# Reshaping a nanobody interface against a NifU-like protein

The target is a NIF system FeS cluster assembly NifU N-terminal domain-containing protein from Elstera, possibly just one domain of it, and the binder is a 118-residue nanobody. Every structure here is computed, and every verdict on binding comes from a prediction about the interface rather than a measurement.

Target sequence: MLPYTAEIFQLSTEIPHLGHLPPPALTVTAVSPVCGSRITLSVRLAAGRVERFAWEVEACALGQASAALIGKRVVGWGATEINETAQVLETLLKSADPLPDAYDWLAPLIPARAVPQRHGSVLLPLRVFQKAF

Starting nanobody: QVQLVESGGGLVQAGGSLRLSCAASGSNIRIKSMGWYRQAPGKERELVAAIFFIGGETYYADSVKGRFTISRDNAKNTVYLQMNSLKPEDTAVYYCAAFIRGSDGEYWGQGTQVTVSS

Predicted starting complex, target first:
């Protein structure tokens, strides 16, 4: 079964904030060893929240779609929002439980349930932000 | 800067085959993915097939699954669309698009006409 949809492809073309920020931005890198996905994040935090960021995203199709969804929303989040979103996404990937209404924007990633080997790449955008806190 | 040049379009009878090529040129090309889109007169442009350069995944529109195959030649920075069992409904201008790593860059070819006669 092919989990890749037109929506996944379209999201992969819409990843925002591609690039890097100069110092004093923090630079962190996260990798997913299974498929070799890698995100390098440059981020500025203000009052414990994401103020600005740029990133380089090298990921499979599902990881790219995840980066698009997260990247469009993460400015203004603090550690609490990042960690809560990561938990919701882990639950989405590992169970058939209904997605909470507040997180319906994650629904395009439901097809990733069929490919457990790609879950690390799907979570990687949140993992890299977790490293910045 | 990236230039995309499509080739291989033309007129073919229904049931026939065509192979489209899209050659990407430019210095320091870092492509994430490439896709083939088509647009028939009076219709919106639609995604037909795509290939991701990391992971190698492919996508096909339902209307072309089993008939079209997308592939790439890493040595030549070229992707191909093999179109078999062509139908009149496949008649369109076919466009190649490339999406670049490390920037917002998307690049489009000028298109190649495919006409399938009954």
């Amino acid at each position: 079964m092919l989990p890749y949809t037109a929506e996944i492809f379209q999201l992969s073309t819409e990843i925002p904030h591609l690039g890097h920020l100069p110092p004093p931005a923090l630079t962190v890198t996260a990798v997913s060893p299974v498929c070799g996905s890698r995100i390098t994040l440059s981020v500025r935090l203000a009052a414990g929240r994401v103020e600005r960021f740029a990133w380089e995203v090298e990921a499979c199709a599902l990881g790219q779609a995840s980066a698009a969804l997260i990247g469009k929303r993460v400015v203004g989040w603090g550690a609490t929002e990042i960690n809560e979103t990561a938990q919701v996404l882990e639950t989405l990937l590992k169970s058939a439980d209904p997605l909470p209404d507040a997180y319906d924007w994650l629904a395009p990633l439901i097809p990733a349930r069929a490919v457990p080997q790609r879950h690390g790449s799907v979570l990687l955008p949140l993992r890299v932000f977790q490293k910045a806190f | 800067q990236v230039q995309l040049v499509e080739s291989g379009g033309g007129l073919v009878q229904a049931g026939g085959s065509l192979r489209l090529s899209c050659a990407a040129s430019g210095s320091n090309i870092r492509i994430k993915s490439m896709g083939w889109y088509r647009q028939a007169p009076g219709k919106e442009r639609e995604l037909v097939a795509a290939i991701f350069f990391i992971g190698g995944e492919t996508y096909y529109a339902d209307s072309v699954k089993g008939r079209f195959t997308i592939s790439r030649d890493n040595a030549k920075n070229t992707v191909y669309l093999q179109m078999n069992s062509l139908k009149p409904e496949d008649t369109a201008v076919y466009y190649c698009a490339a999406f670049i790593r490390g920037s917002d860059g998307e690049y489009w070819g000028q298109g190649t006409q495919v006409t399938v006669s009954s």

Residues are numbered sequentially along each chain, not by an antibody scheme. All changes are made in the nanobody.

## How the starting design sits

The nanobody's L47 (framework), A50 and F52 (CDR2) and F99 (CDR3) gather around F9 on a target helix. F52 also touches the target's S12 and A61, and F99 its T13. In CDR2, I54 lies against the target's E58 and A59, and Y59 against its T5 and A6.

R30 in CDR1 and R101 in CDR3 both form salt bridges with the target's E58, while E57 in CDR2 pairs with its R118. K32 in CDR1 hydrogen-bonds to the backbone of the target's S12. This design is the first lead, and each round builds on the current lead and is compared with it.

## Polar side chains in CDR1 and CDR2

Round 1 makes E57D, which ranks lower. The glutamate rests against the target's Y4 and pairs with its R118. Aspartate keeps the charge with one methylene less, which may reach those partners less well in this design, but the variant has no reliable pose to check.

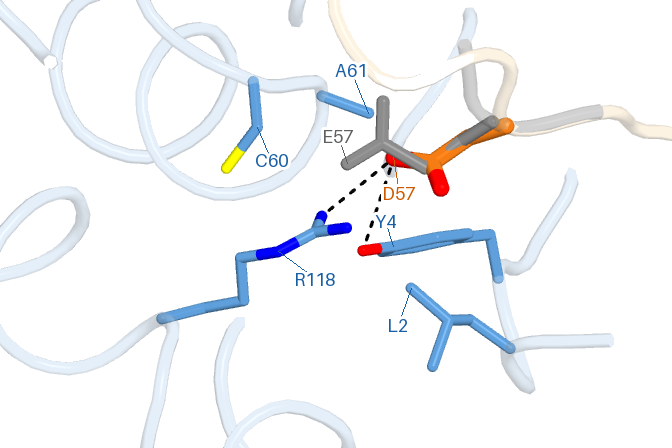
E57D near the target's Y4, A61 and R118, with the old side chain in gray, the new one in orange and target residues in blue. In every panel, a dashed line is a polar contact in that particular model; only those that persist from model to model count as bonds in the text.

Round 2 tries R30T, and predicted binding is reduced. Threonine is short and neutral, so it cannot replace the salt bridge to the target's E58. That is a plausible cost, though the variant's placement is uncertain.

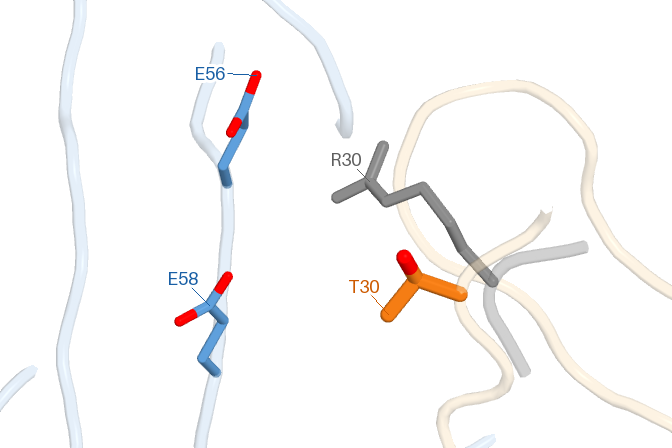
R30T beside the target's E56 and E58.

In round 3, T58Y is predicted to be harmful. The nanobody's T58 only grazes the target's Y4, and the tyrosine variant cannot be placed reliably, so the contacts offer no explanation.

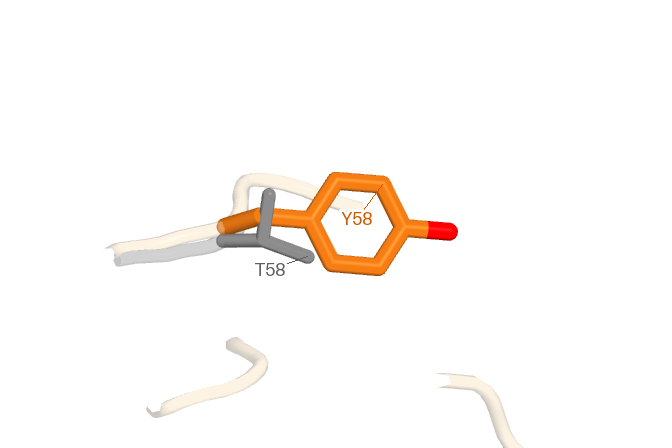
T58Y, with no target residue close enough to be drawn.

With K32F in round 4, the modelled interaction gets weaker. No dependable pose emerges, but a phenyl ring cannot donate lysine's hydrogen bond to the target's S12 backbone, which may be the reason. The starting design remains the current lead.

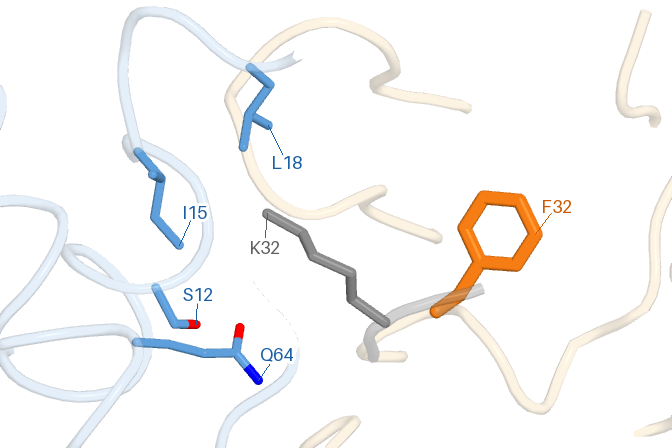
K32F laid onto the earlier design's pose, near the target's S12, I15, L18 and Q64.

## The CDR3 loop

Round 5 combines R101V/D104E, and the pair is predicted to improve binding. V101 gives up the salt bridge and simply rests against the target's E58. D104 only brushes the target's I15 and L18, whereas the longer E104 lies against L18 and hydrogen-bonds to the backbone of the target's H17. The nanobody's K32 and F52 also gain contact with the target's Q64.

A closer fit may outweigh the lost charge pair, though neither change is tested alone. Both are carried forward in the current lead.

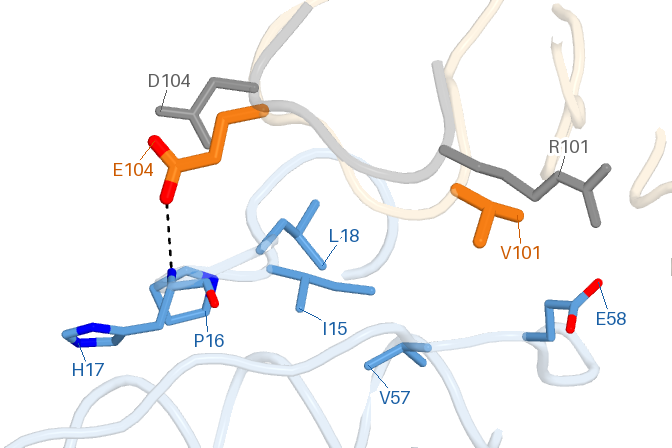
R101V/D104E with the target's I15, H17, L18, V57 and E58.

Round 6 introduces S103G and leaves predicted binding about unchanged. Serine and glycine alike make only glancing contact with the target's L18. The nanobody's K32 gains a hydrogen bond to the target's S12 backbone, and V101 a backbone bond with the target's V57, but E104 loses its hold on the target's H17 and L18. These shifts may cancel, and the current lead keeps serine.

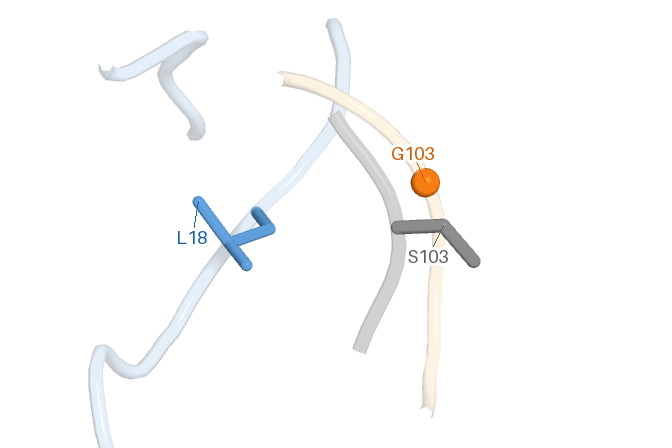
S103G next to the target's L18.

## CDR2 along the target's E58 to A61

In round 7, I54V ranks higher. Valine keeps isoleucine's contacts with the target's E58 and A59 and adds its C60, while the nanobody's V101 gains a backbone hydrogen bond with the target's V57. Removing one carbon while staying branched and nonpolar may let the loop settle closer. This variant becomes the current lead.

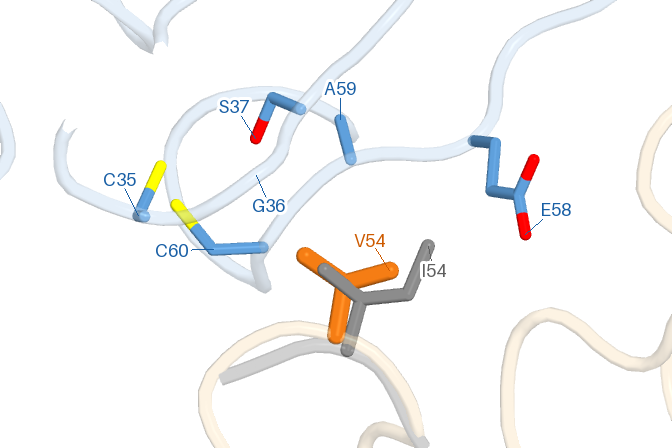
I54V among the target's C35, G36, S37, E58, A59 and C60.

Round 8 makes G56N, and predicted binding is sharply reduced. Neither residue touches the target steadily, but the neighbors shift. The nanobody's G55 loses a backbone hydrogen bond to the target's R118, and E57 loses contact with the target's A61 while gaining a hydrogen bond to its Y4. Glycine may permit a loop shape that asparagine disturbs, although these contacts hardly explain so large a drop.

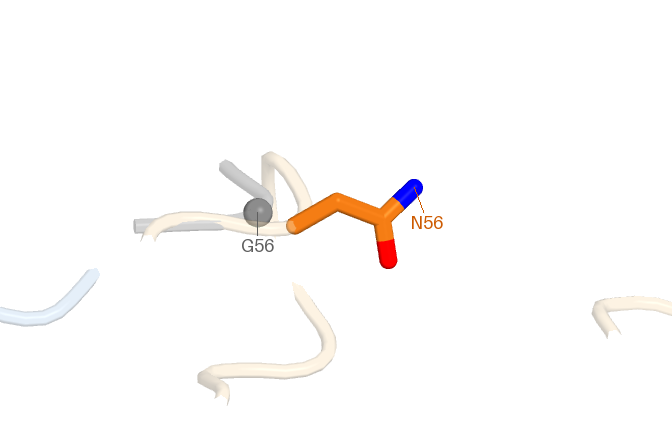
G56N, with no target residue near enough to appear.

V54W/Y59L, in round 9, ranks far lower. Tryptophan may be too bulky for the spot valine fills beside the target's A59 and C60, and leucine removes the ring lying on its T5 and A6. With two changes and no trustworthy pose, the blame cannot be assigned.

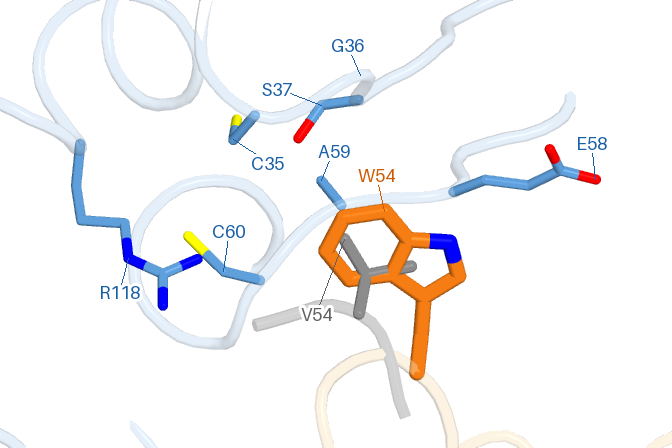
V54W with the target's C35, E58, A59, C60 and R118.

Round 10 tests V54K, which is predicted to impair binding severely. The model cannot place the variant with confidence. Although the target's acidic E58 is nearby, a long, charged side chain seems a poor substitute for valine's compact nonpolar contact.

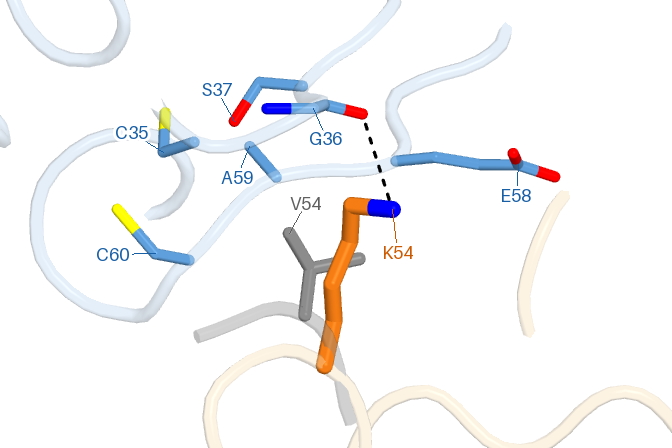
V54K near the target's S37, E58, A59 and C60.

After E57S in round 11, the modelled interaction gets much weaker. In the current lead, E57 touches the target's Y4, C60 and A61, hydrogen-bonds to the A61 backbone and forms the salt bridge with R118. Serine has neither the charge nor the reach, which probably matters, though its pose is unresolved.

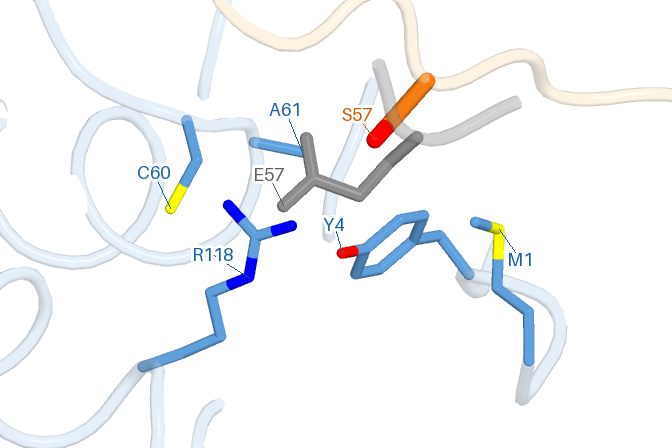
E57S with the target's Y4, C60, A61 and R118.

## Aromatic and polar contacts across the loops

Round 12 makes F99Y, and the design ranks far lower, with no reliable pose. F99 sits against the target's F9 and T13. Tyrosine adds only a hydroxyl, but in a largely nonpolar contact that group may lack room or a hydrogen-bonding partner.

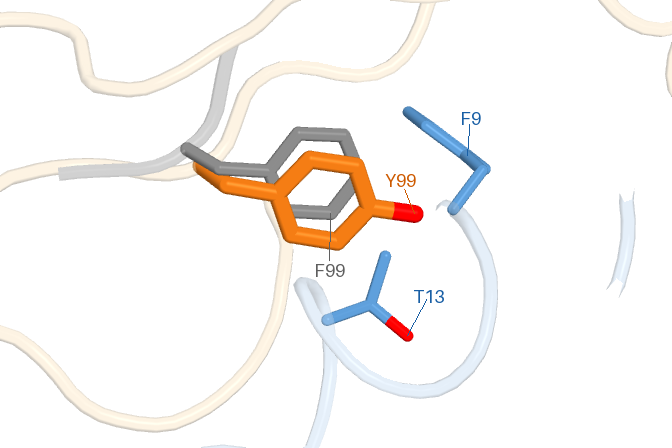
F99Y against the target's F9 and T13.

In round 13, E57Q/E104I is predicted to be very harmful. Glutamine keeps glutamate's length but cannot form a salt bridge with the target's R118. Isoleucine could still touch the target's L18, but its side chain cannot hydrogen-bond to the H17 backbone. Either loss could matter, and the variant's placement is too uncertain to say more.

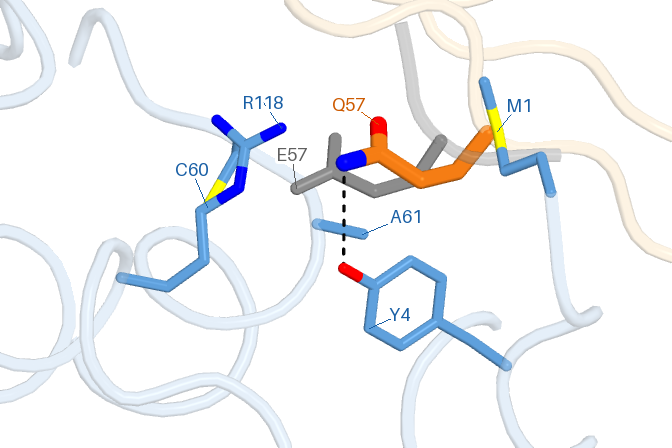
E57Q beside the target's Y4, C60, A61 and R118.

Round 14 brings F52L, and predicted binding is greatly reduced. The phenyl ring spans the target's F9, S12, A61 and Q64. No firm pose is found for leucine, which is also nonpolar but probably lacks the broad, flat face needed to cover them.

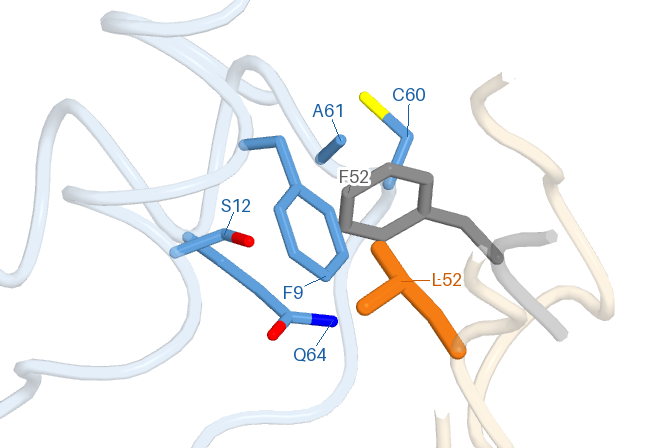
F52L amid the target's F9, S12, A61 and Q64.

Round 15 pairs K32R/E57D, and the modelled interaction gets much stronger. R32 keeps lysine's hydrogen bond to the target's S12 backbone and its contacts with I15 and Q64. It adds hydrogen bonds to the target's Q64 through both side chain and backbone.

D57 gives up the target's C60 and A61 but retains the R118 salt bridge and the Y4 contact, now also hydrogen-bonding to Y4 and touching L2. Elsewhere, the nanobody's framework Y37 reaches the target's F9, and G55 loses its bond to the target's R118.

E57D alone ranks lower in the starting design, so its effect may depend on the surrounding residues, or arginine may more than offset a cost. Neither change can take sole credit, and both enter the current lead.

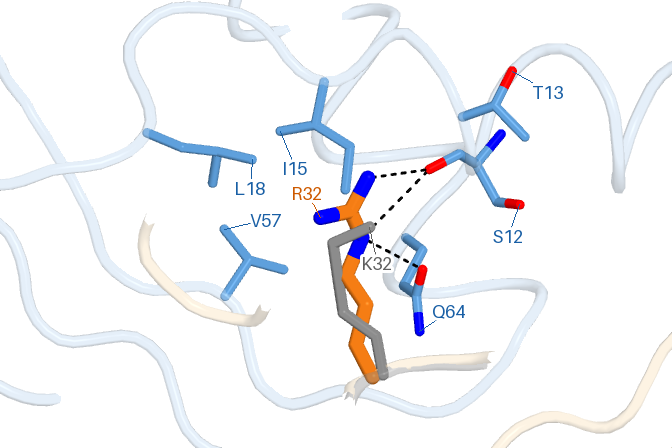
K32R with the target's S12, T13, I15 and Q64.

In round 16, A50F/V54T is predicted to impair binding. F50 keeps alanine's contact with the target's F9 and adds its T13, but the nanobody's F52 loses F9, as if displaced by the new ring. T54 resembles valine in shape but is more polar, and it keeps the target's A59 and C60 while losing E58. D57 gains contact with the target's A61. The two changes cannot be separated, and neither is kept.

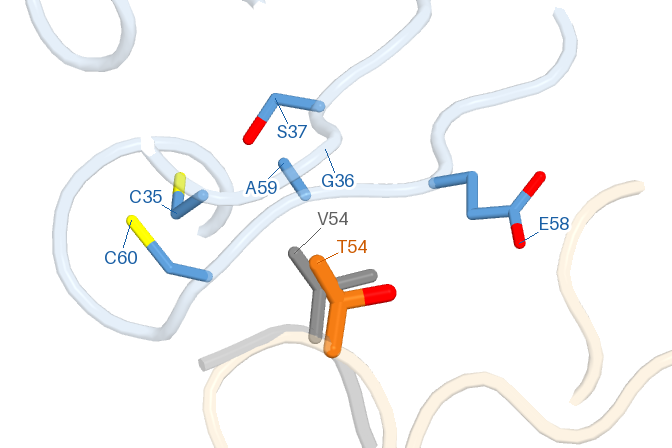
V54T near the target's S37, E58, A59 and C60.

## The resulting complex

The best design overall comes from round 15 and carries K32R/I54V/E57D/R101V/D104E. It ranks far higher than the start, and its interface is predicted with confidence.

Final nanobody: QVQLVESGGGLVQAGGSLRLSCAASGSNIRIRSMGWYRQAPGKERELVAAIFFVGGDTYYADSVKGRFTISRDNAKNTVYLQMNSLKPEDTAVYYCAAFIVGSEGEYWGQGTQVTVSS

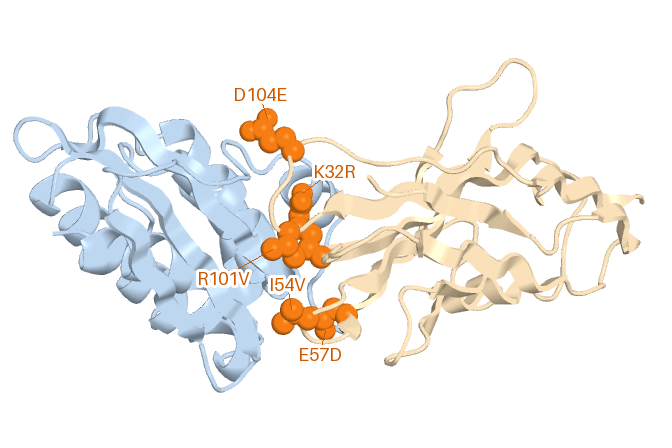
The whole final complex, with the target in pale blue, the nanobody in pale orange and side chains that differ from the start as orange spheres.

## What this target wants from a binder

The predictions favor a largely nonpolar core over the target's F9 and T13, built from the nanobody's Y37, L47, A50, F52 and F99. Phenylalanine is preferred to leucine at 52 and to tyrosine at 99. Position 54 does best with compact, nonpolar valine against the target's E58, A59 and C60.

Around that core, they favor an acid at nanobody position 57 facing the target's R118, and a basic hydrogen-bond donor at 32 for its S12 and Q64, with aspartate and arginine the best pairing tried. In CDR3, V101 and E104 are favored together, in a loop that hydrogen-bonds to the target's backbone at V57 and from H17 to G19.

The predictions argue against removing the charge at nanobody position 57, placing a ring at 32 or 58, putting lysine at 54, or swapping G56 for asparagine. R30T is also disfavored in the starting design, although R30 is not among the final contacts. Extra bulk at 50 or 54 is suspect, but that evidence comes only from paired changes.